A nanobody against a ribonuclease P protein

The target was the protein component of ribonuclease P, the enzyme that trims precursor tRNA, from a Hydrogenedentes bacterium. Its site spanned strands and neighbouring helices, mixing hydrophobic side chains with lysines and arginines.

Target sequence: MPGPQAFPRHERLTRKRDFETAFKSGRRSVGSAFICYVARRESQGRKFGFAVSRKVGTAVIRNRVKRYLREFFRTHRAQIDDDTHIVVVARPAAANAGYDQCVREMRRLLGEVEVMHG

Starting nanobody: QVQLVETGGGLVQAGGSLRLSCAASGRTFSSDQMAWFRQAPGTEREFVALILDTGFTQYADSVKGRFVISRDNDKNMAYLQMNSLKSEDTAIYYCGANIDQRDSSGRPLPGKWYWGQGTQVTVSS

This is the structural model for those sequences.
Amino acid sequence: MPGPQAFPRHERLTRKRDFETAFKSGRRSVGSAFICYVARRESQGRKFGFAVSRKVGTAVIRNRVKRYLREFFRTHRAQIDDDTHIVVVARPAAANAGYDQCVREMRRLLGEVEVMHG
Amino acid sequence: QVQLVETGGGLVQAGGSLRLSCAASGRTFSSDQMAWFRQAPGTEREFVALILDTGFTQYADSVKGRFVISRDNDKNMAYLQMNSLKSEDTAIYYCGANIDQRDSSGRPLPGKWYWGQGTQVTVSS
């Protein structure tokens, strides 16, 4: 894959209603560091949101976790189905995960719900 | 086989407070998501708040800043602290839990919601 692009603003899940839909109706895959909620959203585009509560750690730790998730999506977005909303919830164990652990778990979780190819 | 029981409802004056409790049970009950919904007569059931086992929360705009959801994961309990109550908060409040579902091949499906019978909250002026 060519060099990664910046995480596009239009692929950010920002509306509260869209988070609610993913939580209420989405498919769910659970890992040690993350939980992924995945909802098909016809004609809504591919969008990613993050839920990283204070229980994960300090602001520094929470920002690092978000940075890892943004980098994961920035570099893997082409392998993810269009018209799919993904919300990633960080669990406390995410505080101790390095980037490679983040990638391995995210690939497994998104593969389990069948929205990631390759 | 999942049972949810709400308690703590009642009659309260406008501006007052109530705390609702929800006990979730079942032999192997485990849910990463618990929520409160409410329904006033002649309306559809309305989302109030949700909480994940990670501590992440979301609230309906109509209650944000006045209601606080919390949970005790060890006891499978959820709570809704309702402050600064208004007459429009009058409703039956339902506790819900979302339980994992998988198809015959073990693939994740959208979770199934289980609801309690509800508890009446009436806010008088």

All structures were computed, and each effect on binding was a prediction drawn from the modelled interface, not a measurement. Numbering runs sequentially along each chain, not by an antibody scheme. Each round edited the best nanobody so far, called the reference.

Round 1 put proline in place of Gln33 in CDR1, which had packed against target Phe23 and hydrogen-bonded to its backbone. The edit appeared to improve predicted binding and was kept. Pro33 lay against target Arg28 and Tyr37, while binder Asp32 lost its bond to that tyrosine. Binder Asp53 gained a salt bridge to target Arg91, and binder Asn98 gained hydrogen bonds, suggesting that the rigid ring helped reseat the loops.

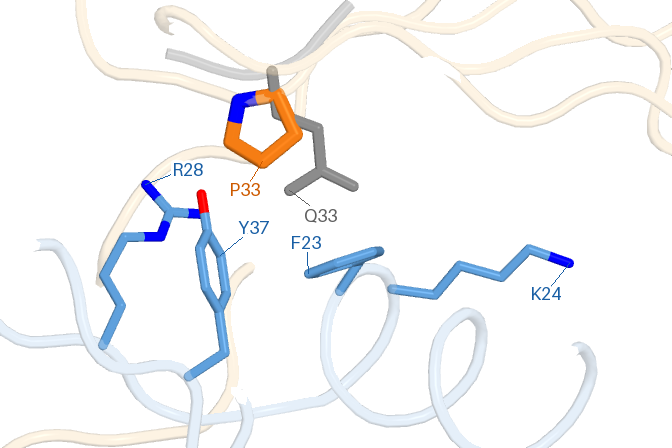
Proline in place of Gln33, with the old side chain gray, the new one orange, and target Phe23, Lys24, Arg28 and Tyr37 blue. The close-ups each come from a single predicted structure, whose polar contacts are dashed; the text counts only contacts that most of the models share.

Round 2 introduced glutamate in place of Tyr59 in CDR2, whose backbone bonded to target Lys16. What came of it was no real shift in predicted binding, and the reference stayed. The bond survived, presumably because it needed no particular side chain.

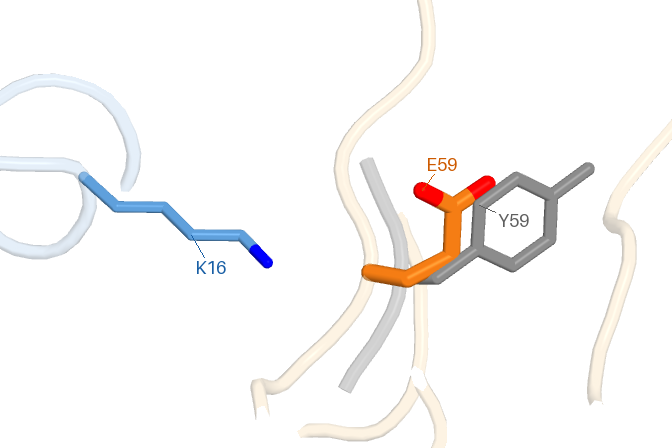
Glutamate in place of Tyr59, beside target Lys16.

Round 3 put lysine in place of Thr54 and isoleucine in place of Phe56 in CDR2, with valine for Pro108 and tyrosine for Trp113 in CDR3. The old residues' target contacts included Arg91, Phe23, Val113 and Lys24, respectively. The edits left the nanobody a far weaker predicted binder. No reliable complex emerged, although repulsion between the lysine and target Arg91 may have contributed.

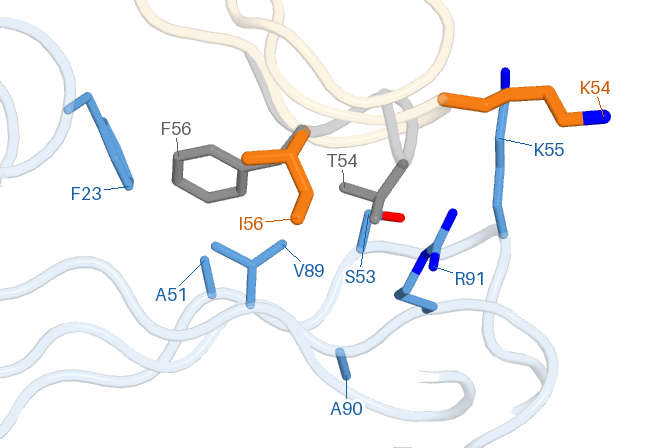
Lysine and isoleucine in place of Thr54 and Phe56, overlaid on the reference pose near target Phe23, Val89 and Arg91.

Round 4 put valine in place of Pro33, glutamine for Asp53, leucine for Phe56 and phenylalanine for Asp100. Across the three loops, Pro33 and Asp100 had touched target Arg28, Asp53 target Arg91, and Phe56 target Phe23 and Ala51. Against the target, this made for a worse predicted binder. Gln53 bonded to target Tyr37, but the salt bridge disappeared and Val33 and Leu56 packed less fully, which probably outweighed that gain.

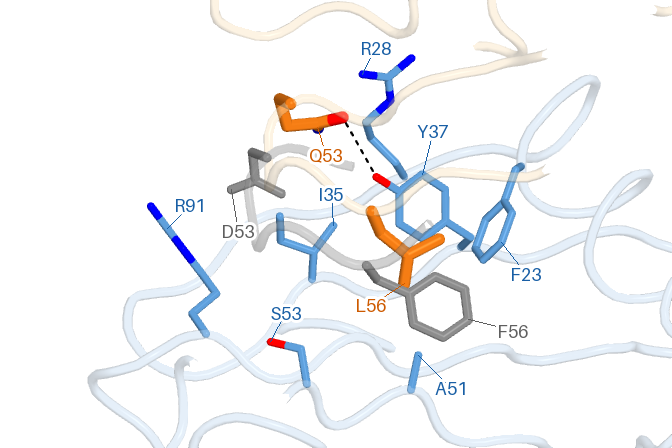
Leucine and glutamine in place of Phe56 and Asp53, with target Phe23, Ile35, Tyr37 and Arg91.

Round 5 put glutamate in place of Pro108, which had rested on target Arg27, Glu112 and Val113. Set against the reference, the variant was far inferior in predicted binding. Its placement was uncertain, but losing the ring may have loosened CDR3 while bringing an acid near target Glu112.

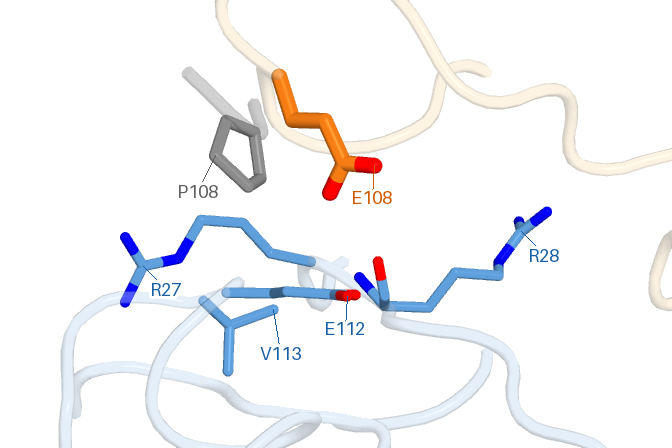
Glutamate in place of Pro108, overlaid on the reference pose near target Arg27, Glu112 and Val113.

Round 6 considered glutamate in place of both Asp32 and Asn98, with aspartate for Arg102 and asparagine for Arg107. The first pair had bonded to target Arg28, while the CDR3 arginines lay by target Glu112 and Glu114. The set sharply worsened predicted binding. No dependable pose resulted, and removing positive charges near those glutamates was only one possible cause.

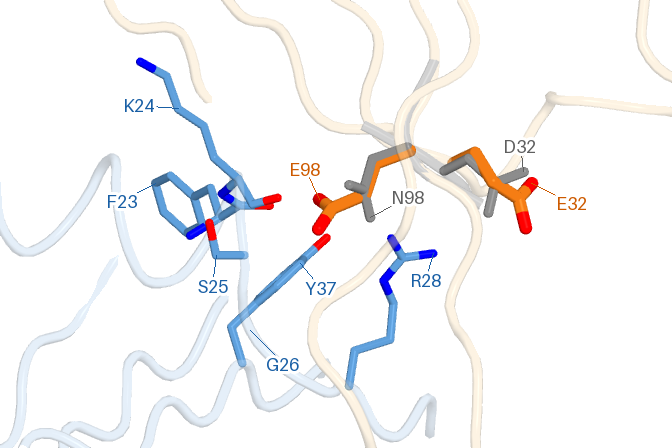
Glutamates in place of Asn98 and Asp32, overlaid on the reference pose near target Lys24 and Arg28.

Round 7 put glutamate in place of both Pro33 and Ile99, methionine for Phe56 and histidine for Arg102. Pro33 had met target Tyr37 and Phe56 target Phe23, while the CDR3 pair grazed target Arg28. The edits appeared to impair predicted binding severely. The contacts were unresolved, but burying a charge at position 33 could have been costly.

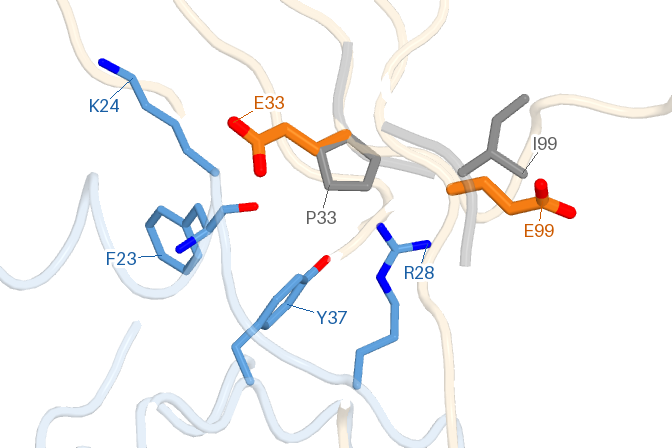
Glutamates in place of Pro33 and Ile99, overlaid on the reference pose near target Phe23, Arg28 and Tyr37.

Round 8 introduced tyrosine in place of both Asp53 and Gln58 in CDR2, and serine for Asp100. These had contacted target Arg91, Phe23 and Arg28, respectively. The result was an improvement in predicted binding, and a new reference. Tyr58 spread over target Lys16, Phe19, Glu20 and Phe23, Tyr53 made a backbone hydrogen bond to target Lys55, and Ser100 bonded to target Arg28. Broader packing on the helix plausibly offset lost salt bridges, though no edit was tested alone.

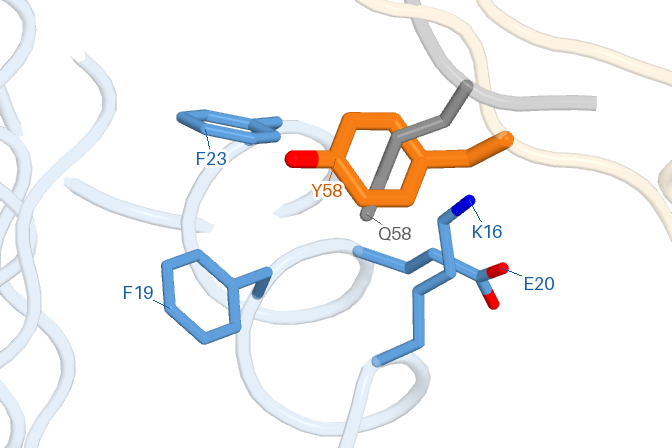
Tyrosine in place of Gln58, with target Lys16, Phe19, Glu20 and Phe23.

Round 9 put aspartate in place of Tyr53, valine for both Pro108 and Leu109, and tyrosine for Trp113. Their target partners had included Lys55, Val113, Gly26 (lightly) and Lys24, respectively. This left the nanobody a much weaker predicted binder. It had no settled pose, and losing Pro108 was again a possible cause.

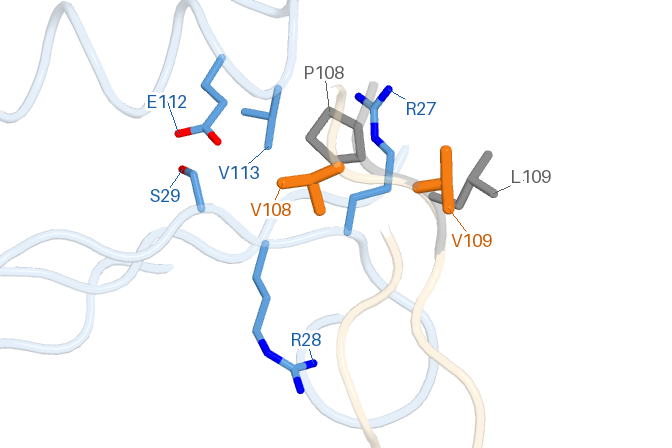
Valines in place of Pro108 and Leu109, overlaid on the reference pose near target Arg27, Glu112 and Val113.

Round 10 put phenylalanine in place of Leu50, arginine for Thr54 and serine for Leu109. Leu50, in CDR2, had pressed on target Phe23, while the others made only glancing contacts. Against the target, the edits made for a far worse predicted binder. No trustworthy geometry emerged, but the ring may have crowded target Phe23, or the arginine repelled target Lys55.

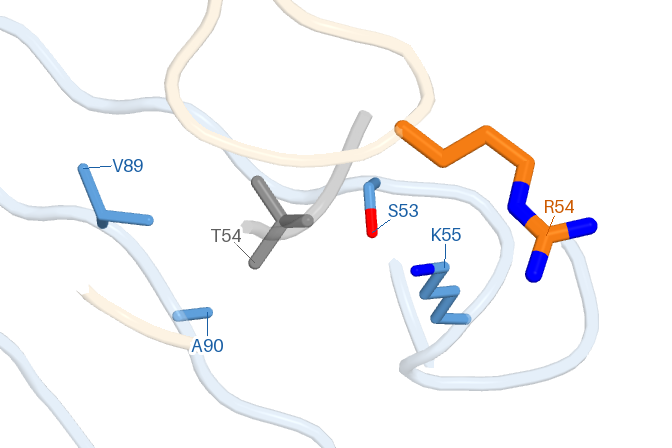
Arginine in place of Thr54, overlaid on the reference pose near target Ser53, Lys55 and Val89.

Round 11 put tryptophan in place of both Ser30 and Tyr53, and glutamine in place of both Ser100 and Gly111. Ser30 had brushed target Arg91, and the others had bonded to target Lys55, Arg28 and Gly26, respectively. Compared with the reference, predicted binding was far inferior. Every edit added bulk, but the uncertain pose left the cause unexplained.

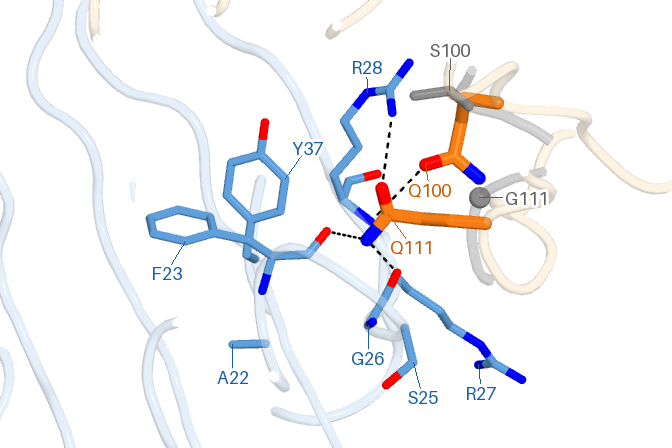
Glutamines in place of Gly111 and Ser100, with target Ser25, Gly26 and Arg28.

Round 12 considered tyrosine in place of Leu50, glutamine for Ile99, lysine for Arg102 and histidine for Leu109. Apart from Leu50 on target Phe23, these had scarcely reached the target. Predicted binding worsened greatly. No clear pose remained, and an aromatic residue at position 50 was once more a suspect.

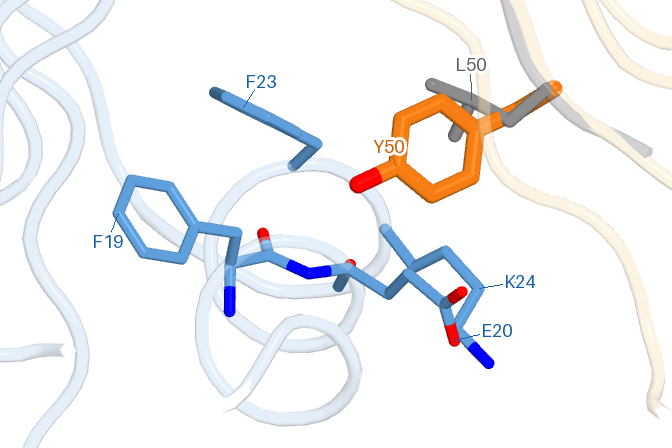
Tyrosine in place of Leu50, overlaid on the reference pose near target Phe19 and Phe23.

Round 13 put isoleucine in place of Leu52 in CDR2, which had packed against target Phe23 and Val89. The edit appeared to have essentially no effect on predicted binding and was not kept. Binder Ser31 lost a backbone bond, but Ile52 retained the packing, probably because the isomers are alike in size and hydrophobicity.

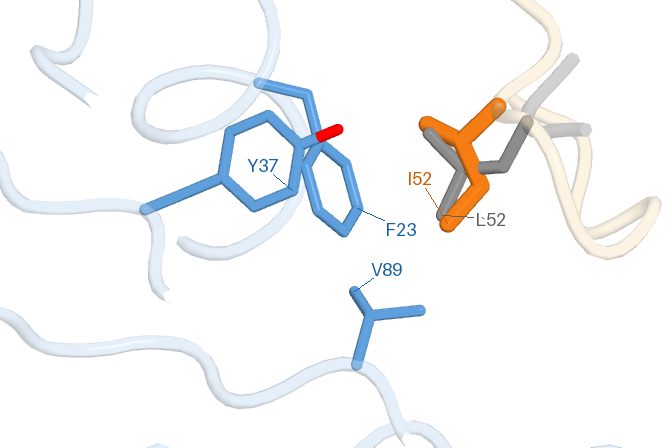
Isoleucine in place of Leu52, with target Phe23, Tyr37 and Val89.

Round 14 introduced leucine in place of both Tyr58 and Pro108, tyrosine for Arg107 and valine for Pro110. Tyr58 had covered the helix around target Phe19, Arg107 had paired with target Glu114, and the prolines had met target Val113 and Arg27. A steep decline in predicted binding followed. Contacts could not be assigned, though losing the prolines may have slackened CDR3.

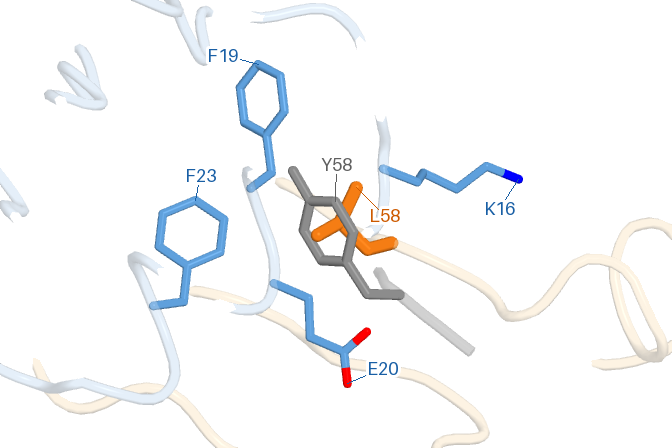
Leucine in place of Tyr58, with target Lys16, Phe19, Glu20 and Phe23.

Round 15 put isoleucine in place of Leu52, aspartate for both Gly55 and Gly111, and phenylalanine for Trp113. Leu52 had touched target Phe23 and Val89, Gly55 had no steady partner, and Gly111 and Trp113 had bonded to the target backbone at Gly26 and Lys24. The edits left the nanobody a stronger predicted binder and were kept.

The pose shifted, bringing Ile52 onto target Phe19, Ala22 and Tyr37, and Phe113 onto target Phe23. Asp55 hydrogen-bonded to target Ser53 and the backbone of target Arg54. Asp111 kept the backbone bond, adding a hydrogen bond to target Ser25 and a salt bridge to target Arg28. The acids plausibly suited this basic surface, but the gain belonged to the whole set.

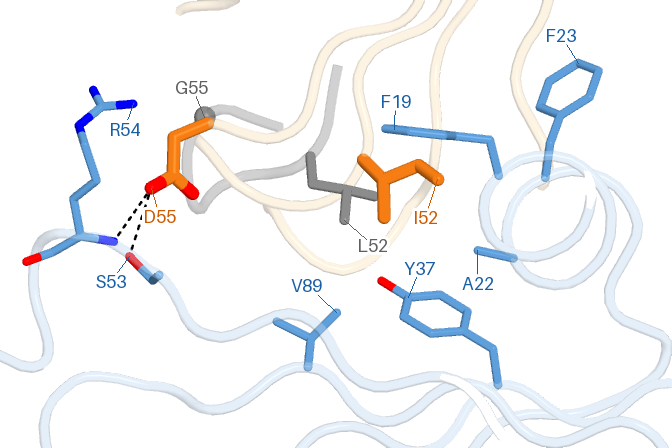
Isoleucine and aspartate in place of Leu52 and Gly55, with target Phe19, Tyr37, Ser53 and Arg54.

That design was the best overall, carrying the edits of rounds 1, 8 and 15, and was predicted to bind far better than the start.

Final nanobody: QVQLVETGGGLVQAGGSLRLSCAASGRTFSSDPMAWFRQAPGTEREFVALIIYTDFTYYADSVKGRFVISRDNDKNMAYLQMNSLKSEDTAIYYCGANISQRDSSGRPLPDKFYWGQGTQVTVSS

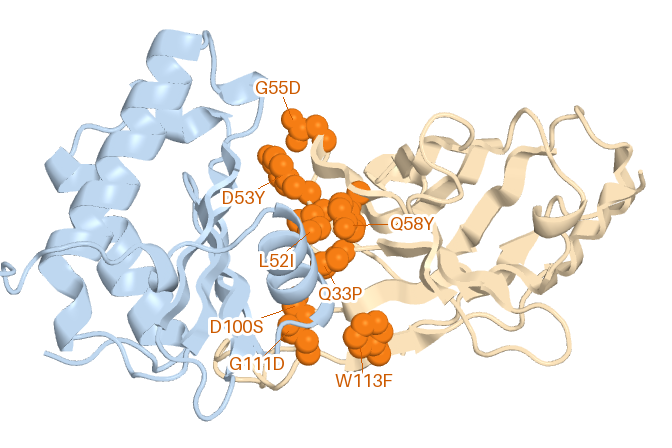
The final complex, with the target pale blue, the binder pale orange and side chains that differ from the start as orange spheres.

The predictions favored hydrophobic cover over target Phe19, Phe23, Tyr37 and Val89, supplied by binder Pro33, aliphatic residues at 50 and 52, and aromatic rings at 37, 53, 56, 58 and 113. Around it they favored polar partners: binder Asp32, Asn98 and Asp111 for target Arg28, and binder Asp55 for target Ser53. Binder Pro108 and Pro110 held CDR3 against the target at Arg27, Glu112 and Val113.

The clearest edit to avoid was glutamate in place of Pro108, and every variant lacking that proline fared far worse. The predictions also disfavored aromatic residues at binder position 50 and positive charges at 54, though these were tried only alongside other edits.